# Side-chain preferences of a minibinder against PqqD

The target is coenzyme PQQ synthesis protein D (PqqD) from Ketogulonicigenium, a small peptide chaperone in the biosynthesis of pyrroloquinoline quinone.

Target sequence: MASLTITEDLPLRLHRQVRLRWDKARGLWLLLAPEKILVPDETCVAVLQELDGGPLAGAIDRLAAKYNAPRDVIAADVIDVLQDLANRGYLLSEEPARHG

Starting sequence of the 94-residue minibinder: EERARRLARIFYRLFSREVDDPEELVEVLREDPEIGSIVKELFGEGEEEEVLAYIAYAMWEAFSELIAARFPGKDEISYEEAYRYIREELERRQ

Predicted starting complex, target first:
């Protein structure tokens, strides 16, 4: 798997084989992958729900506005969460023009 | 190993289907010939219906214990780990 380095200008979305799903029976969110499951906390879910395949900066802006919080704090937290998920193979940059 | 990998793929399909309760899980397991074969090899022939129901409830319990009680600080579970846990639960209850 190619690794991604998370930056604000990177277009991001969940990998096509990965799904974020609410499990009604267990009352928790699941991040489903082909050979494993991750149980994200509420912060992780909020970040993932803002990923739309566009640049991450837009998602950070929307989260900072939504939670009325300093953008630099939101950006640091978002990048930390997403870098961990990218290292685990949950994310996809929609453009193959990544060089690097 | 090959049995664990086959179960991992089945787990992925089961969790992708938005199953609301263990009874629906029994139906999904009943329709899967790989699960039926594995159940017969592990638990013998005979009362497949009750064995499948038992497996469905063990799967529910295994994920609850893996996530909430047994592995604090772990947020990710491989299907191989889930399989091992379910086997241990089934052996403990027999």
């Amino acid at each position: 798997m190619a690794s991604l380095t998370i930056t604000e200008d990177l277009p991001l979305r969940l990998h096509r084989q990965v799904r974020l799903r609410w499990d009604k029976a267990r009352g928790l969110w699941l991040l489903l992958a082909p050979e494993k499951i991750l149980v994200p906390d509420e912060t992780c879910v909020a970040v993932l729900q803002e990923l739309d395949g566009g640049p991450l900066a837009g998602a950070i802006d929307r989260l900072a506005a939504k939670y009325n919080a300093p953008r630099d704090v939101i950006a640091a937290d978002v990048i930390d969460v997403l870098q961990d998920l990218a290292n685990r193979g949950y994310l996809l940059s929609e453009e193959p023009a990544r060089h690097g | 190993e090959e049995r664990a990998r086959r179960l991992a793929r089945i787990f992925y399909r089961l969790f992708s289907r938005e199953v609301d309760d263990p009874e629906e899980l029994v139906e999904v397991l009943r329709e899967d010939p790989e699960i039926g074969s594995i159940v017969k090899e592990l638990f013998g022939e005979g009362e497949e219906e009750e064995v499948l129901a038992y497996i469905a409830y063990a799967m529910w319990e295994a994920f609850s214990e893996l996530i909430a009680a047994r592995f604090p600080g772990k947020d990710e579970i491989s299907y191989e780990e889930a399989y091992r846990y379910i086997r241990e639960e089934l052996e403990r209850r027999q």

The site spans the target's strands and loops from Q17 to V39, together with R88 and Y90. It offers nonpolar side chains (L28, L30, L32, I37, L38), several basic ones, and exposed backbone from E35 to V39. The binder meets it with helices 1, 4 and 5, nearby loops and a short strand. Every complex described here is modelled and every outcome predicted, with nothing measured. Each round changes binder residues in the baseline, the best design so far.

## The helices and their flanking loops

Round 1 makes D20→E/W60→S/Y79→N. In the starting design, D20 forms a salt bridge with target K24, W60 rests against target A25 and R26, and Y79 lies along target P34 to I37 while hydrogen bonding to the backbone of A33 and E35. The combination is likely a setback for predicted binding. The variant cannot be placed reliably on the target, perhaps because two aromatic surfaces give way to small polar groups.

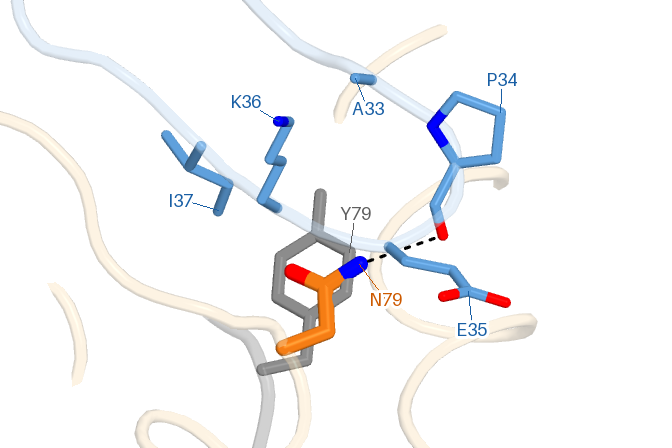
Y79→N beside target A33 to I37, with the old side chain gray, the new one orange and target residues blue. Throughout, dashed lines are the polar contacts of just the one model drawn; the text goes by what most predictions agree on, which may be fewer bonds.

Round 2 makes A8→N/F15→L/D20→E/A68→R. A8 only grazes target P34, F15 covers target L32 and I37, D20 pairs with target K24, and A68 has no lasting contact. Consider this set, which tends to improve predicted binding greatly and becomes the baseline. N8 now meets target E35, E20 keeps the salt bridge, and R68 stays free. L15 retains target L32 and a backbone hydrogen bond to R21, but leaves I37. Binder F63 also leaves I37, and binder S16 loses its bond to target R19. These contacts do not readily explain so large a gain.

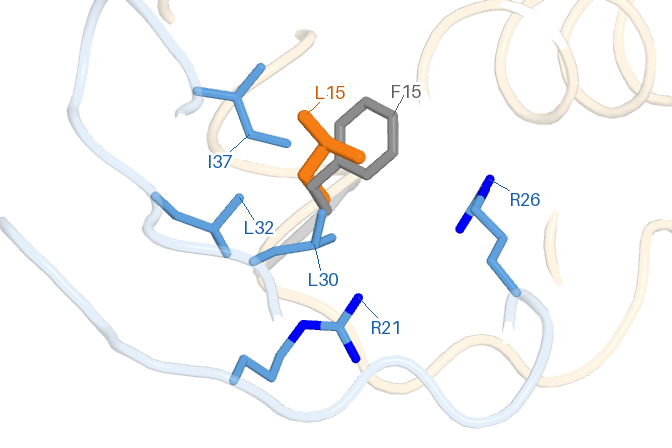
F15→L among target R21, R26, L30, L32 and I37.

Round 3 makes I67→R/R70→E, where I67 sits against target R26, L28 and L30, and R70 against target V39. The binder bearing these changes is predicted to engage the target less tightly than the baseline does. R67 bonds to the backbone of target R26 and keeps L28 but loses L30, while E70 finds no partner. The links from binder E20 and S64 to target K24 and R26 also disappear. A charged group probably suits the leucine patch less well than isoleucine.

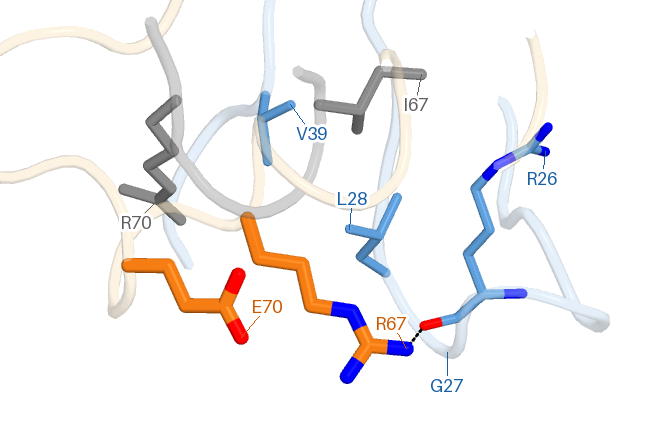
I67→R/R70→E near target R26, G27, L28 and V39, with the old binder laid onto the new pose.

Round 4 makes N8→F/Y12→V. N8 touches target E35, while Y12 covers target L32, A33 and P34 and bonds to the backbone of Q17. With these changes, the binder's modelled hold on the target loosens. F8 spreads over target P34 to I37, but V12 scarcely reaches the surface, and binder Y79 loses target P34 and its bonds to A33 and K36. The added ring apparently cannot make up for the missing tyrosine, and may displace Y79.

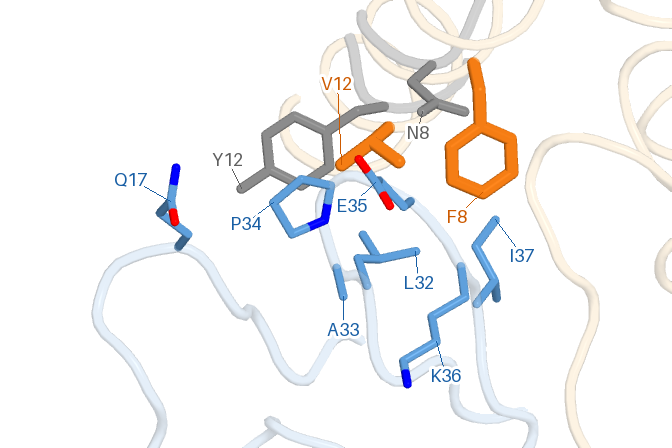
N8→F/Y12→V beside target Q17 and L32 to I37.

## The short strand and its surroundings

Round 5 makes L15→K/E18→L/S64→T/E76→D. L15 contacts target L32, E18 skims target R21, and S64 bonds to target R26. E76 forms salt bridges with target K36 and R88, bonds to Y90 and lies against L38. The set is likely a major setback for predicted binding, and no dependable complex emerges. Aspartate may be too short to reach all of glutamate's partners, and lysine would put a charge beside a target leucine.

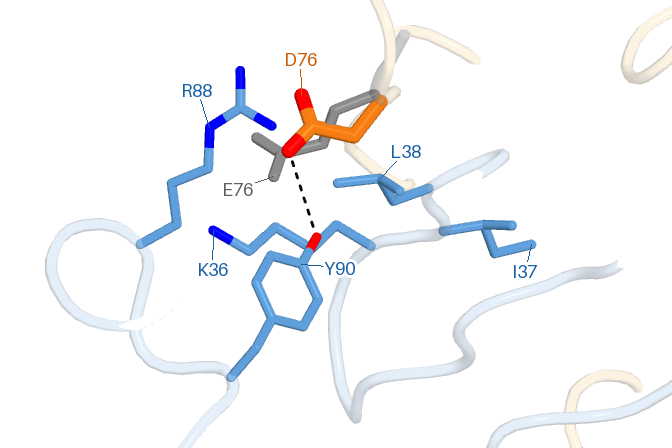
E76→D with target K36, I37, L38, R88 and Y90.

Round 6 makes I67→T/E76→I, altering the residues that face the target's leucine patch and its K36 and R88. Consider this pair, which tends to worsen computed binding sharply. The variant's placement is uncertain. Isoleucine cannot form salt bridges and threonine offers less nonpolar surface, so either change could be responsible.

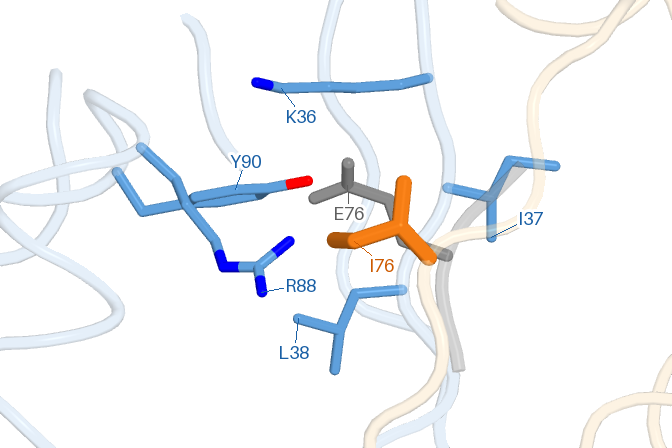
E76→I with target K36, L38, R88 and Y90.

Round 7 makes L15→Q/S16→W/R68→S/Y79→I. L15 touches target L32, S16 brushes target R19, R21 and L32, R68 is free, and Y79 lines the target loop around P34. The binder bearing this set is predicted to engage the target far less tightly than the baseline does. With no trustworthy pose the cause stays open, though losing the tyrosine's ring and hydroxyl is plausible, as is crowding by tryptophan.

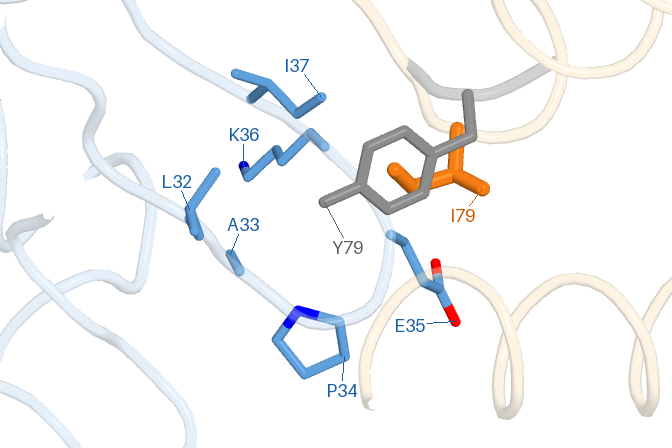
Y79→I beside target L32 to I37.

Round 8 makes Y12→F/E76→L/I77→T. Y12 bonds to target Q17, E76 bridges target K36 and R88, and I77 pairs backbone to backbone with target I37. With these changes, the predicted hold loosens greatly, and the binder has no well-defined position. Removing both the hydroxyl at 12 and the carboxylate at 76 probably costs polar bonds that nonpolar bulk cannot replace.

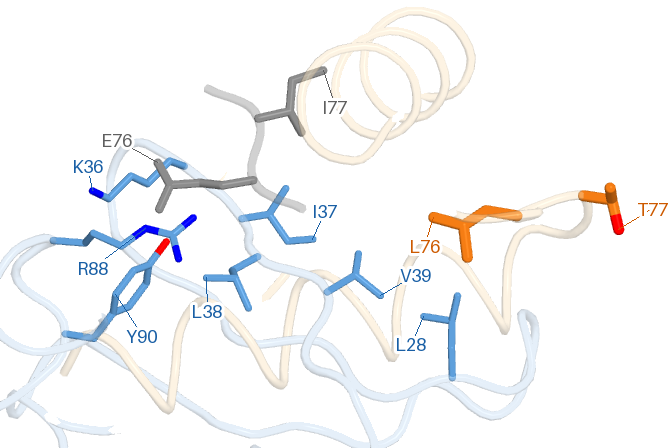
E76→L/I77→T near target L28, K36 to V39, R88 and Y90, with the variant laid onto the earlier design's pose.

Round 9 makes E18→D/D75→N/E76→L. E18 is marginal at target R21. D75 touches target L38, pairs with the backbone of V39 and, like binder E76, forms a salt bridge with target R88. This set is likely a severe setback for modelled binding, and it yields no reliable pose. Neutralizing both acids presumably leaves target K36 and R88 without complementary charge.

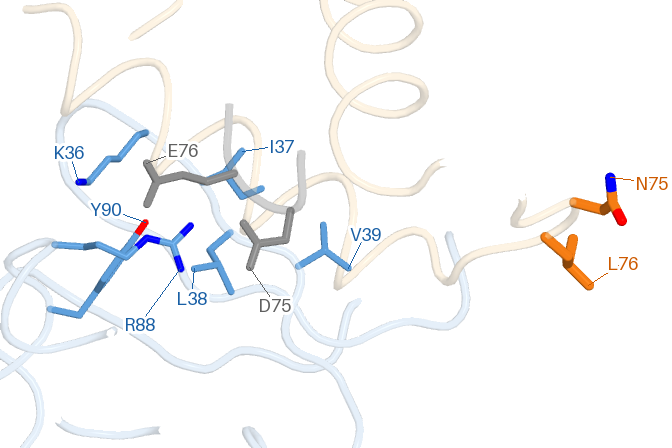
D75→N/E76→L near target K36 to V39, R88 and Y90, with the variant laid onto the earlier design's pose.

Round 10 makes V19→K/W60→Y/D75→M. V19 grazes target A25, W60 rests on it, and D75 pairs with target R88 and V39. Consider these changes, which tend to worsen predicted binding. K19 skims target R21, and Y60 moves to target R26. M75 keeps the backbone bond to target V39 and leans on that residue, but loses L38 and R88. The missing salt bridge is a likely contributor.

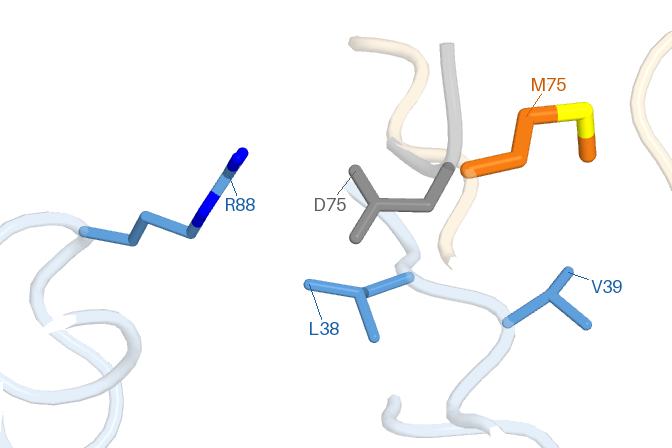
D75→M with target L38, V39 and R88.

Round 11 makes N8→V/R68→D/D75→V. N8 touches target E35, R68 has no steady partner, and D75 engages target L38, V39 and R88. The binder bearing these changes is expected to engage the target much less tightly than the baseline does. Its contacts cannot be assigned. Valine forfeits the salt bridge at 75, and its branching may also strain that loop.

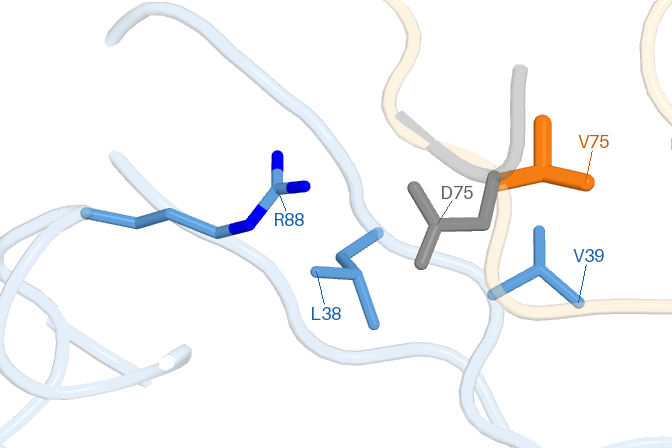
D75→V with target L38, V39 and R88.

## Around target I37 and V39

Round 12 makes R17→L/V19→I/I77→V. R17 and V19 lightly touch target R21 and A25 respectively, and I77 pairs with the backbone of target I37. With these changes, the predicted hold tightens, and the variant becomes the baseline. All three positions keep their contacts, while binder I67 gains target I37. A smaller residue at 77 may let helix 4 settle closer, although no change is isolated.

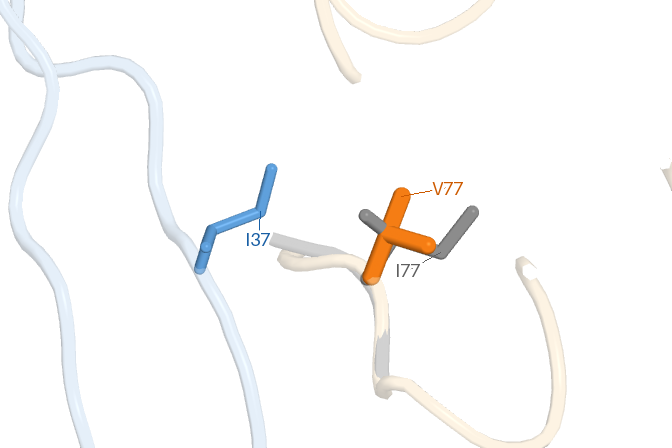
I77→V beside target I37.

Round 13 makes F71→A/A82→M. F71 lies against target V39, and A82 has no lasting contact. The pair is likely an improvement in predicted binding, and it is carried forward. A71 leaves the target, M82 reaches target I37, and binder E76 lies closer against target R88, while binder L15 loses target L32. Methionine's long, flexible side chain may bury I37 well enough to outweigh the losses.

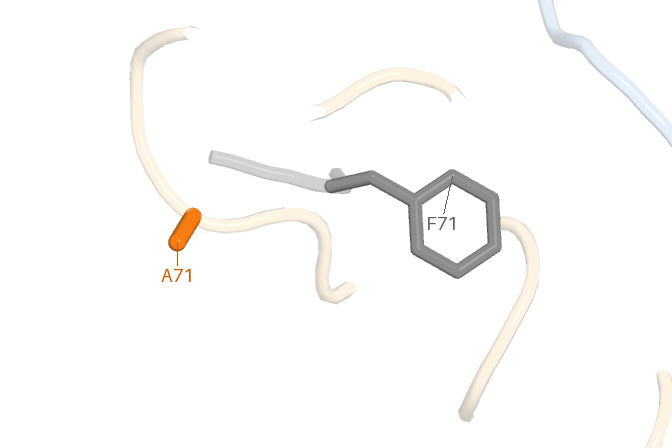
F71→A, with the old binder laid onto the new pose and no target residue near enough to draw.

Round 14 makes Y54→N/I67→A/D75→E. Y54 has no steady target contact, I67 covers target R26, L28, L30 and I37, and D75 holds target L38, V39 and R88. Consider this set, which tends to worsen modelled binding. A67 only brushes target L28 and V39. E75 loses both the salt bridge and the backbone bond, and binder G73 pairs with target V39 instead. Alanine seems too small for the patch, and charge alone seems insufficient at 75.

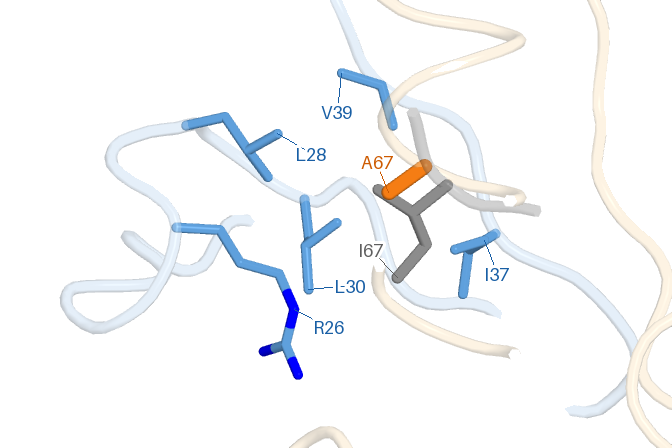
I67→A among target R26, L28, L30, I37 and V39.

## The target loop around P34

Round 15 makes E18→P/L29→I/Y79→S. E18 grazes target R21, binder L29 has no steady target contact, and Y79 covers target P34 to I37 with bonds to the backbone of A33, E35 and K36. The binder bearing this set is predicted to engage the target far less tightly than the baseline does. P18 and I29 make no lasting contact, and S79 holds only target E35. Serine still hydrogen bonds, but probably lacks the reach to span this loop.

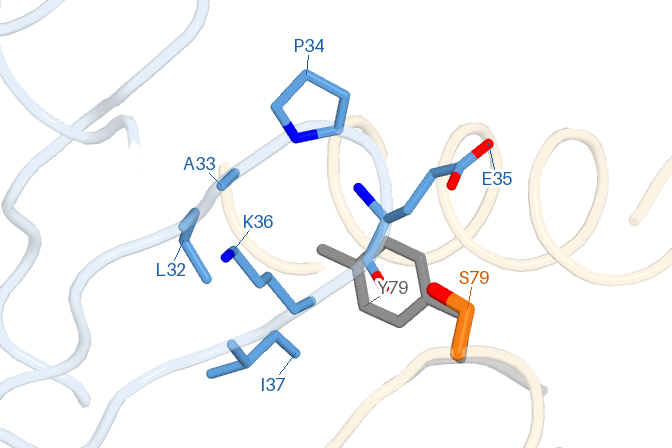
Y79→S beside target L32 to I37.

Round 16 makes N8→V/Y79→V, replacing two residues that both touch target E35. With this pair, the computed hold loosens markedly, and no reliable pose is found. Valine has neither a ring nor a hydroxyl, which suggests that nonpolar character alone does not satisfy this loop.

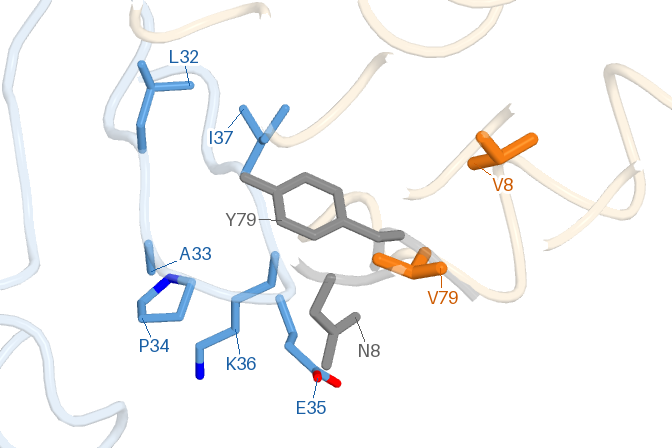
N8→V/Y79→V beside target L32 to I37.

Round 17 makes E20→N/R68→D/V77→I/Y79→D. E20 pairs with target K24, R68 skims target A25 and R26, V77 bonds to target I37, and Y79 covers the loop. The set is likely a large setback for predicted binding, and the binder's position is unresolved. Aspartate at 79 removes the ring and may repel target E35, while N20 cannot keep the salt bridge.

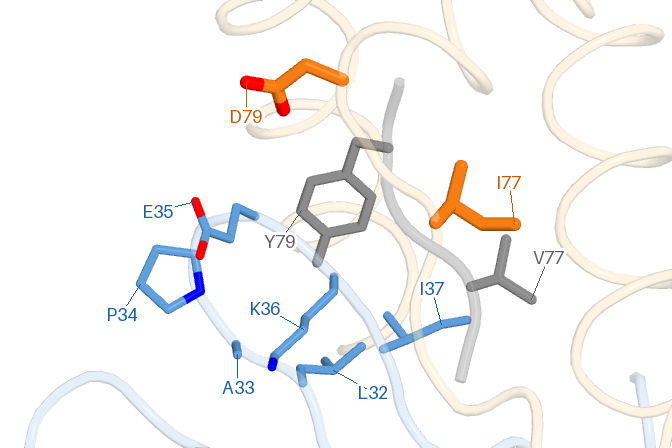
V77→I/Y79→D near target L32 to I37, with the variant laid onto the earlier design's pose.

## The interface as a whole

The best design is that of round 13, which is predicted to bind far better than the start. It carries A8→N/F15→L/D20→E/A68→R, R17→L/V19→I/I77→V and F71→A/A82→M.

Final sequence: EERARRLNRIFYRLLSLEIEDPEELVEVLREDPEIGSIVKELFGEGEEEEVLAYIAYAMWEAFSELIRARAPGKDEVSYEEMYRYIREELERRQ

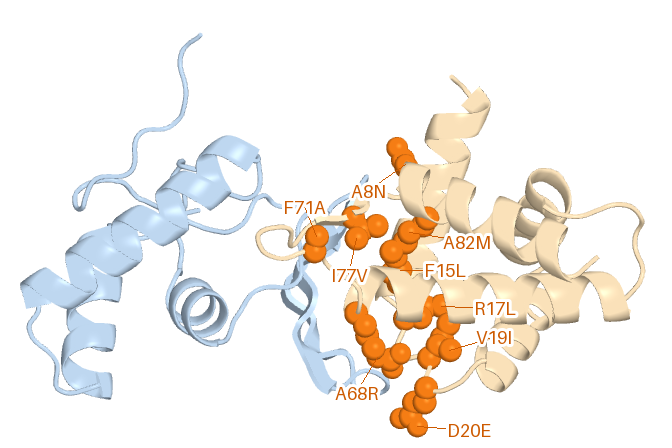
The final complex, with the target pale blue, the binder pale orange and side chains that differ from the start as orange spheres.

Because every round combines changes, preferences at single positions are inferences. The predictions favor a binder whose backbone at 75, 77 and 79 pairs with target V39, I37 and E35. Along that segment they favor aspartate at 75 for target R88, glutamate at 76 for target K36, R88 and Y90, a compact nonpolar residue at 77, and tyrosine at 79. A second tyrosine at 12 covers target L32 to P34, while isoleucine at 67 and methionine at 82 supply nonpolar surface for target L28, L30 and I37. At the rim, an acid at 20 meets target K24 and serine at 64 bonds to target R26.

The predictions disfavor designs that replace either tyrosine, neutralize or resize the acids at 75 and 76, shrink position 67, or put polar side chains at 15 or 67.